# Side-chain swaps in a minibinder against a DUF4242 protein

The target, a DUF4242 domain-containing protein from Bacteroidota, poses a problem of mixed chemistry. A helical stretch presents tryptophan and alanines among glutamate, glutamines and serine, while a nearby loop displays arginine, aspartate and methionine in succession. A binder must cover nonpolar surface while accommodating polar groups that otherwise face water.

Target sequence: MFVIAHHFIQQPEEFWAAAQQGSASLPSHLKIHSVFPSRDMRTGTCVWEAASVNDVQSYLDEKMSSMAKNVCYEVNDTMALGLPQKTMEAAATAG

Starting 64-residue minibinder: QAYNIPFPSPAVRRAFEESAPKMARYMRRLRENGGDVDADEETRRLYAANAIAMRNYFEALRRS

The two are predicted to dock like this:
Amino acid sequence: MFVIAHHFIQQPEEFWAAAQQGSASLPSHLKIHSVFPSRDMRTGTCVWEAASVNDVQSYLDEKMSSMAKNVCYEVNDTMALGLPQKTMEAAATAG
Amino acid sequence: QAYNIPFPSPAVRRAFEESAPKMARYMRRLRENGGDVDADEETRRLYAANAIAMRNYFEALRRS
Repeated sequence: MFVIAHHFIQQPEEFWAAAQQGSASLPSHLKIHSVFPSRDMRTGTCVWEAASVNDVQSYLDEKMSSMAKNVCYEVNDTMALGLPQKTMEAAATAG
Repeated sequence: QAYNIPFPSPAVRRAFEESAPKMARYMRRLRENGGDVDADEETRRLYAANAIAMRNYFEALRRS
């Protein structure tokens, strides 16, 4: 499923450094598709792929909650526009 | 060494190493000017450099 994470960032420098480092070594059950920081770096919106909302929320709470408020919810993928291609579906259709 | 990260590829490592200092420079500039994203030409220049480097990093990461 796709999961949205909104970040309301109290410590932008620490947050984005930790986020970039964490994105380089994500657990295999989490994938990040899109990262949309605001111009002032104090808010951000990300699109994740995971088995559940809690997989994303709990990862962010463990890694980032001291630096930001992180709000996660499931995307309605039948009503959404502009979602990224799922990597497994893209591989299947490339055949 | 500042980064002990098991990068998925040399391309991701290279893009990370290019982008991380540019992001830090831009955010430091924002702190120094009170968060004014349009304060001056240098702030806009640092924004553009960071934006390009971060795009390249996430694209390298996505392909890995």

All structures and outcomes here are computed predictions, not laboratory measurements. Each candidate is built on the best design so far and compared with it, and swapped residues always belong to the binder.

## Candidate 1

The swap is tyrosine 57 to serine, in helix 2. The tyrosine rests against target Gln20 and hydrogen-bonds to Ser23 and the backbone of Gln20 and Ala24. The calculation strongly disfavors the change. No reliable pose emerges, but serine is probably too short to replace these interactions.

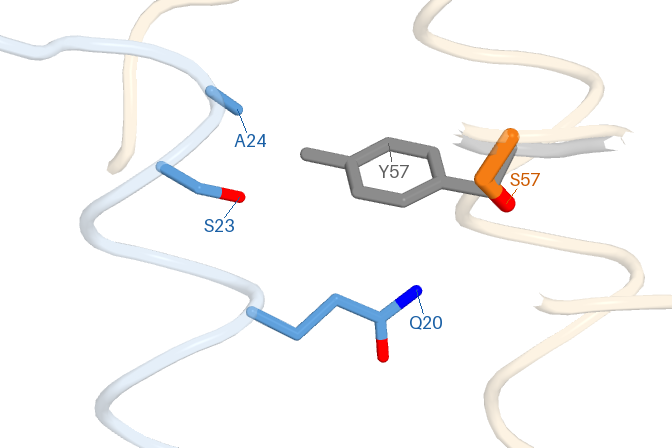
Tyrosine 57 (gray) to serine (orange), with the variant overlaid on the earlier pose and target Gln20, Ser23 and Ala24 in blue. Each close-up shows one of several predicted models, with close polar atoms joined by dashes; the text counts only contacts that most of the models share.

## Candidate 2

Changing arginine 31 to tyrosine replaces a helix 1 residue that forms a salt bridge with target Glu13. The candidate underperforms badly in silico. Its placement is uncertain, and the loss of charge pairing is a likely cause.

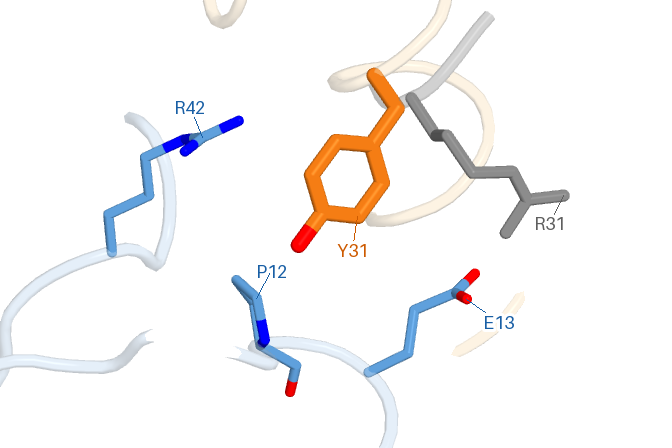
Arginine 31 to tyrosine, with target Pro12, Glu13 and Arg42.

## Candidate 3

Swapping proline 8 to tryptophan alters a loop residue that only grazes target Ala24. The modelled interaction gets weaker. New contacts cannot be assigned with confidence; proline's rigidity may help to shape the loop.

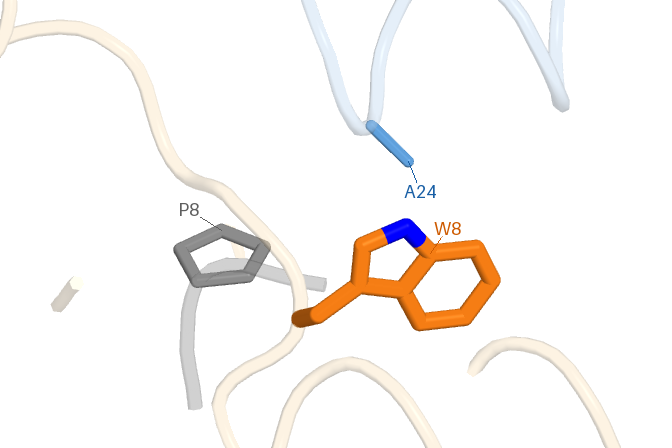
Proline 8 to tryptophan, overlaid on the earlier pose, with target Ala24.

## Candidate 4

This candidate changes methionine 23 to phenylalanine, where helix 1 meets target Trp16, Gln20 and Met41. It is predicted to bind more weakly. The pose is unresolved, though a rigid ring plausibly fits this space less well than flexible methionine.

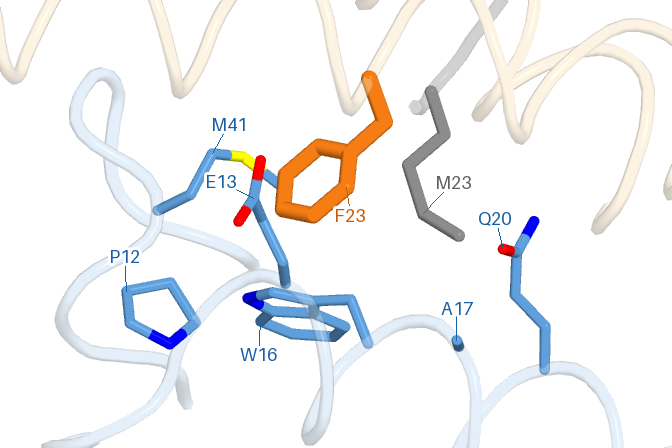
Methionine 23 to phenylalanine, with target residues including Trp16, Gln20 and Met41.

## Candidate 5

Helix 2 receives two swaps, tyrosine 47 to phenylalanine and phenylalanine 58 to leucine. The original residues touch target Arg39 and Val35, respectively. The modelled interaction is essentially unchanged, and neither swap is kept. Phe47 only brushes Arg39, Leu58 has no steady target contact, and binder Met54 leaves target Gln20, suggesting that these contacts contribute little.

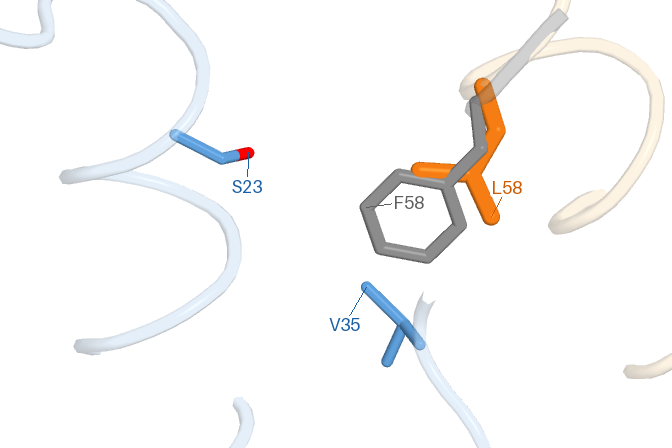
Phenylalanine 58 to leucine, with target Ser23 and Val35.

## Candidate 6

Phenylalanine 7 to tyrosine, at a loop contact with target Ala24, accompanies tyrosine 47 to arginine, beside target Arg39. The pair is disfavored by the calculation and yields no dependable pose. The arginines may repel each other, or the added hydroxyl may suit alanine poorly; the effects cannot be separated.

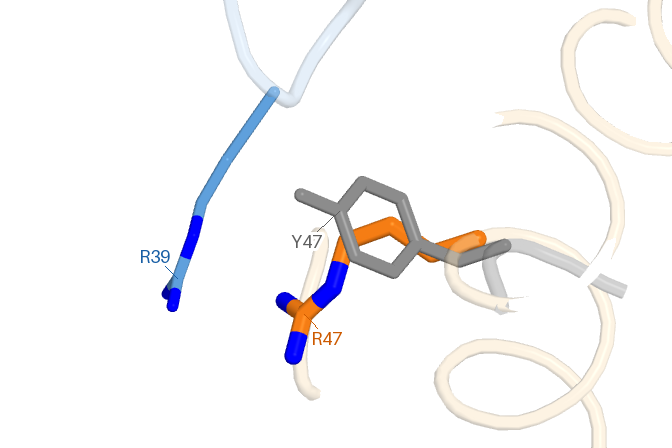
Tyrosine 47 to arginine, with target Arg39.

## Candidate 7

In the loop between the helices, valine 37 to glycine removes a side chain lying against target Arg39 and Asp40. This is predicted to destabilize the complex. The resulting geometry is uncertain, but glycine probably both sacrifices packing and loosens the loop.

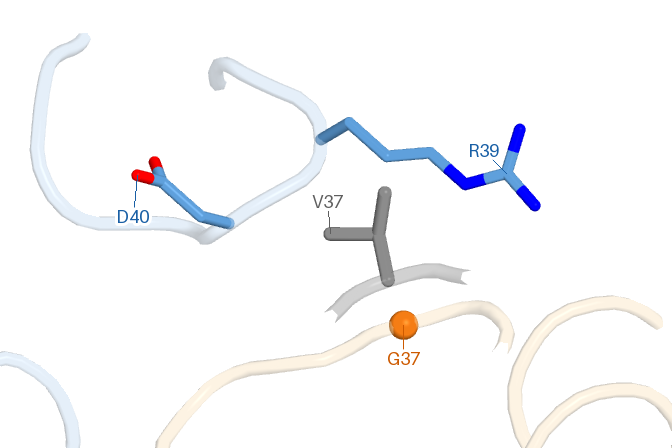
Valine 37 to glycine, with target Arg39 and Asp40.

## Candidate 8

The swap is methionine 27 to lysine, at a helix 1 position nestled against target Pro12, Glu13, Trp16 and Met41. The modelled interaction gets much weaker, with no trustworthy pose. Burying a charge among mostly nonpolar neighbors likely costs more than pairing with Glu13 could repay.

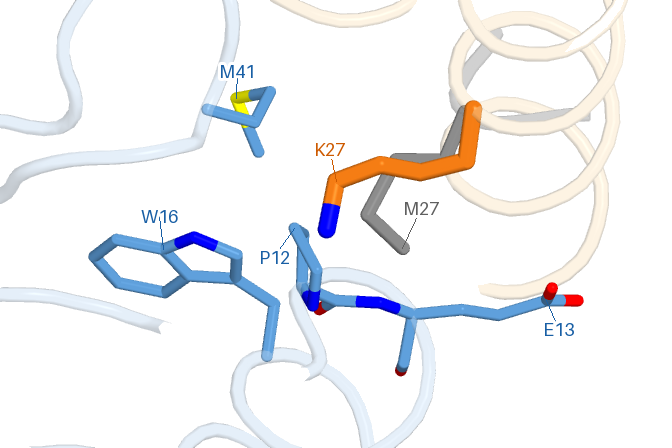
Methionine 27 to lysine, with target Pro12, Glu13, Trp16 and Met41.

## Candidate 9

Changing isoleucine 5 to glutamine affects a contact between the N-terminal loop and target Gln21. The candidate underperforms in silico. Its contacts are uncertain, but a branched hydrocarbon may cover this surface better than a flexible amide.

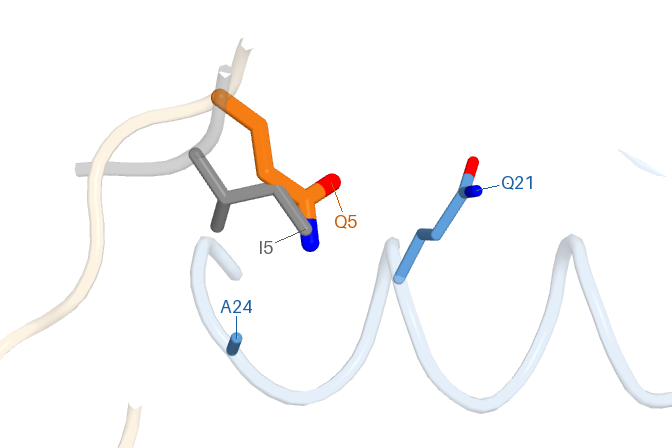
Isoleucine 5 to glutamine, with target Gln21 and Ala24.

## Candidate 10

Isoleucine 5 to glutamine now comes with proline 6 to glutamate, altering the loop where it touches target Gln21 and Ser25. Weaker binding is predicted, without a well-defined pose. Because the glutamine swap is disfavored alone, the effect of replacing proline remains unclear.

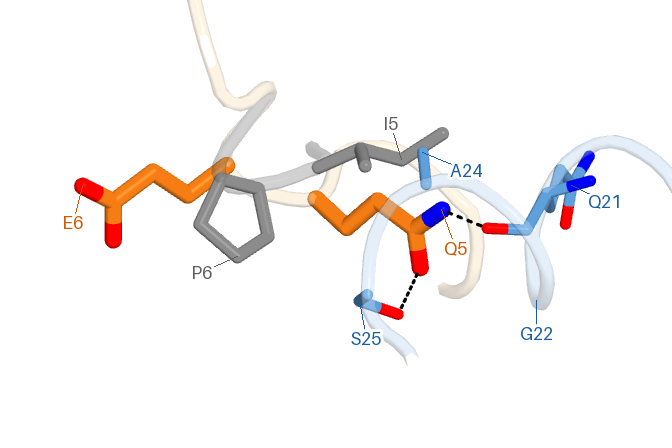
Isoleucine 5 to glutamine and proline 6 to glutamate, with target Gln21, Gly22, Ala24 and Ser25.

## Candidate 11

Methionine 27 to leucine revisits the contact with target Pro12, Glu13, Trp16 and Met41. The calculation favors this swap, and the candidate becomes the best design so far. Leucine touches the same residues, so contacts alone do not explain the gain. It may provide similar nonpolar coverage while giving up less conformational freedom.

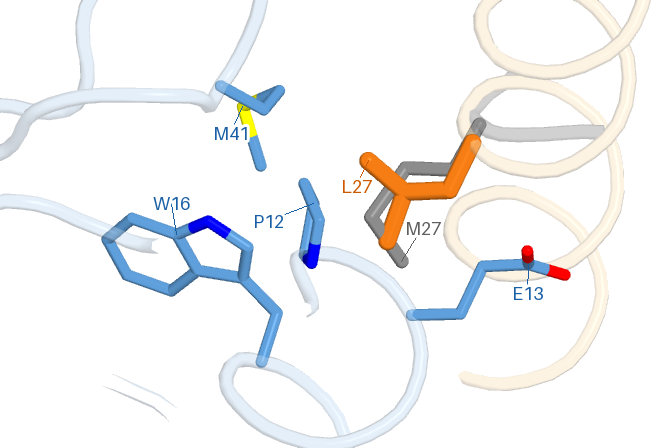
Methionine 27 to leucine, with target Pro12, Glu13, Trp16 and Met41.

## Candidate 12

With Leu27 in place, isoleucine 5 to lysine is combined with tyrosine 57 to serine. The isoleucine touches target Gln21, and the tyrosine hydrogen-bonds to Gln20, Ser23 and Ala24. The pair is predicted to destabilize the complex greatly, and the binder cannot be placed reliably. As candidate 1 suggests, losing the tyrosine could suffice.

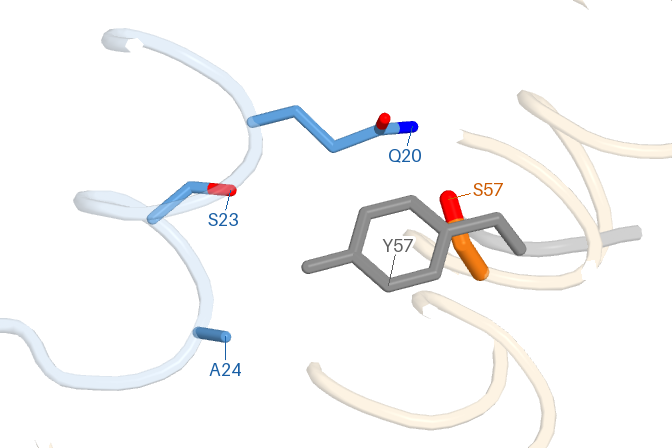
Tyrosine 57 to serine, with target Gln20, Ser23 and Ala24.

## Candidate 13

Leucine 30 to phenylalanine enlarges a helix 1 side chain resting on target Asp40. The candidate is predicted to bind far more weakly. No clear pose is available, but the ring may be too bulky to sit against this target loop.

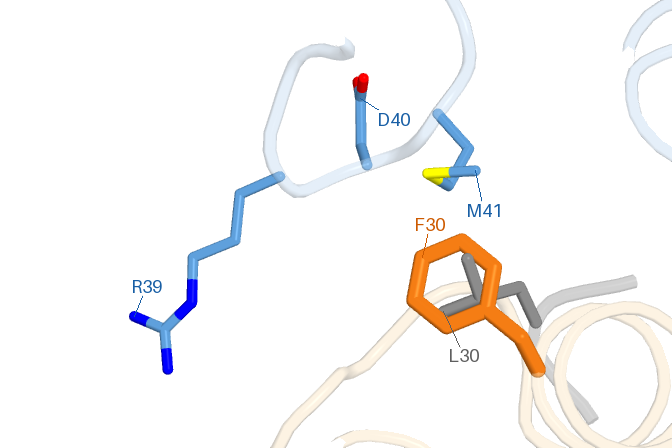
Leucine 30 to phenylalanine, with target Arg39, Asp40 and Met41.

## Candidate 14

Helix 1 takes phenylalanine 16 to aspartate and tyrosine 26 to leucine. Phe16 lies across target Gln20 and Gln21, while Tyr26 touches target Met41 and hydrogen-bonds to the Arg39 backbone. The combination is strongly disfavored by the calculation, leaving its contacts undetermined. A buried carboxylate or the loss of either ring could be responsible.

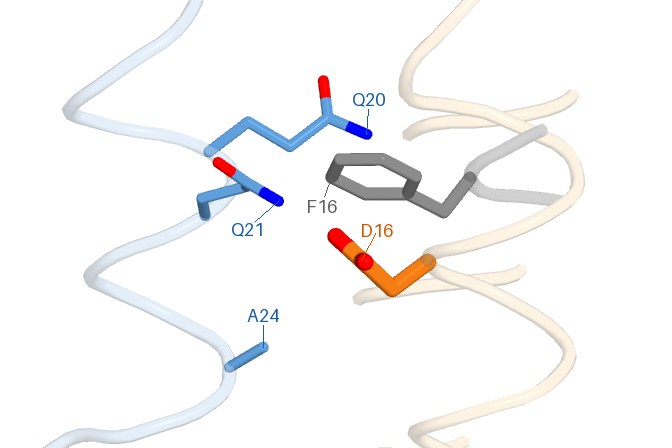
Phenylalanine 16 to aspartate, with target Gln20, Gln21 and Ala24.

## Candidate 15

Tyrosine 26 to phenylalanine accompanies tyrosine 47 to glutamate. Tyr26 contacts target Met41 and hydrogen-bonds to the backbone of Arg39, the target residue on which Tyr47 leans. The modelled interaction gets much stronger, and both swaps are carried forward.

Phe26 keeps the Met41 contact without the hydrogen bond, and Glu47 forms a salt bridge with Arg39. Charge complementarity is a plausible explanation, consistent with phenylalanine and arginine at position 47 in candidates 5 and 6, although neither swap is tested alone.

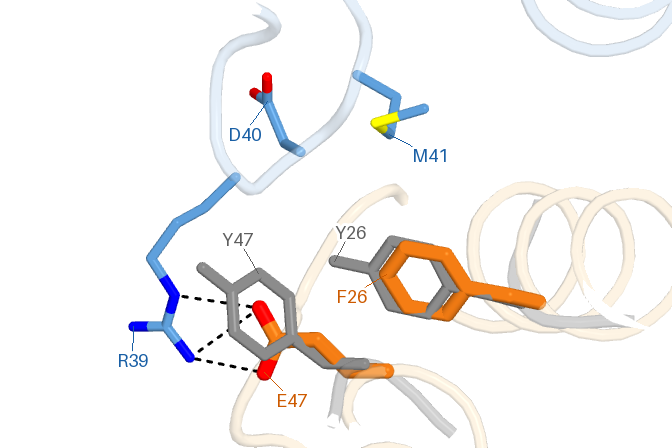
Tyrosine 26 to phenylalanine and tyrosine 47 to glutamate, with target Arg39, Asp40 and Met41.

## Candidate 16

Tyrosine 57 to leucine replaces the hydrogen-bonding partner of target Gln20, Ser23 and Ala24. In silico, the candidate underperforms by a wide margin. Leucine scarcely reaches Gln20 and makes none of those bonds. Elsewhere, binder Met23 and Leu30 gain contact with target Met41, and binder Leu61 with target Ala24, while binder Val37 loses target Asp40. The added packing apparently cannot replace tyrosine's reach and hydroxyl.

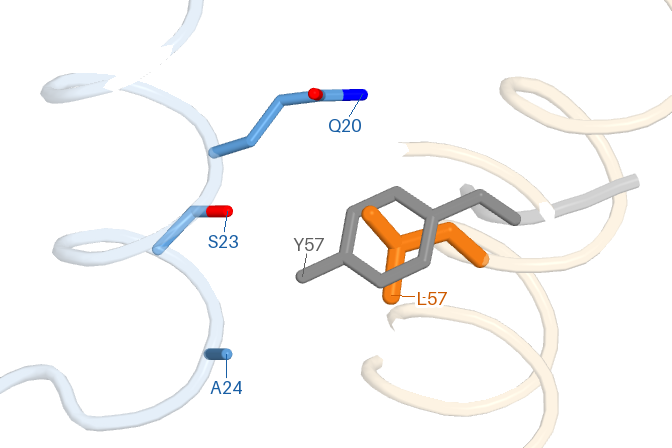
Tyrosine 57 to leucine, with target Gln20, Ser23 and Ala24.

## Candidate 17

Alanine 51 to serine changes a helix 2 residue with no persistent target contact. The swap is predicted to stabilize the complex and is kept. Serine likewise has no steady target partner, but binder Met54 gains contact with target Gln20 and binder Leu27 loses target Pro12. A subtle repositioning is possible, though the contacts offer no clear explanation.

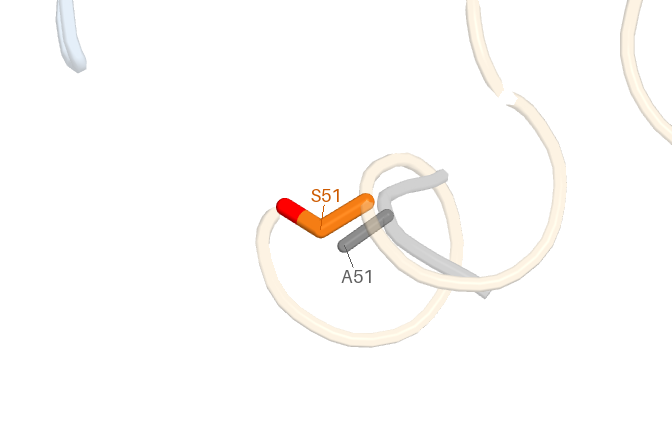
Alanine 51 to serine, with no target residue near enough to draw.

## Candidate 18

Valine 37 to alanine shortens the loop side chain touching target Arg39 and Asp40. Predicted binding stays about the same, and the swap is not adopted. Alanine retains only the Arg39 contact. Set against glycine in candidate 7, this suggests that a methyl group supplies enough packing or backbone restraint.

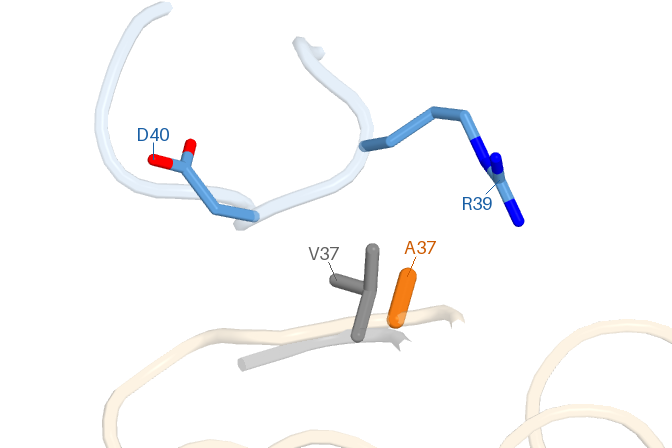
Valine 37 to alanine, with target Arg39 and Asp40.

## The resulting design and the target's preferences

The best design overall is candidate 17, which carries methionine 27 to leucine, tyrosine 26 to phenylalanine, tyrosine 47 to glutamate and alanine 51 to serine. It far outperforms the starting design in silico, and its interface is predicted with confidence.

Final sequence: QAYNIPFPSPAVRRAFEESAPKMARFLRRLRENGGDVDADEETRRLEAANSIAMRNYFEALRRS

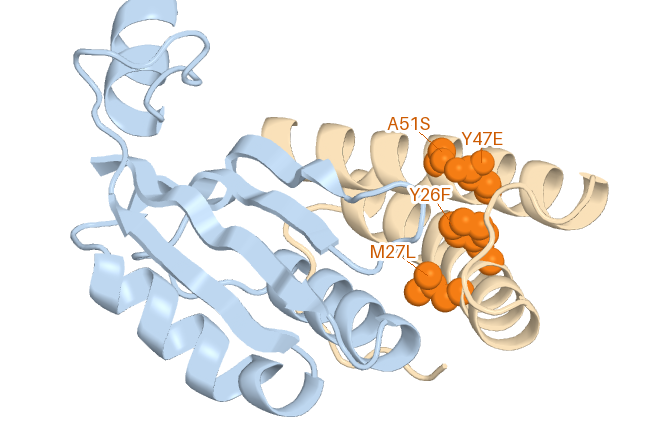
The final complex, with the target pale blue, the binder pale orange and side chains that differ from the start as orange spheres.

Along the target's helical stretch, the predictions favor tyrosine at binder position 57, where it combines packing with hydrogen bonds to target Gln20, Ser23 and Ala24. Around target Trp16 and Met41, they favor nonpolar side chains of suitable shape: methionine at binder position 23, and leucine at 27 and 30. Phenylalanine at 26 is compatible with this patch.

At the charged residues, the favored design pairs binder Arg31 with target Glu13, and binder Asp38 and Glu47 with target Arg39. It also keeps binder Ile5 and Phe16 against target Gln21. The evidence for positions 16, 26 and 47 comes only from paired swaps, and Asp38 is untested. Away from steady target contacts, the calculation prefers proline to tryptophan at 8 and serine to alanine at 51.

The predictions argue against shortening Tyr57, replacing Arg31 with tyrosine, placing lysine at 27, or putting phenylalanine at 23 or 30. Glutamine at 5 and glycine at 37 are also disfavored, whereas valine and alanine serve about equally well at 37.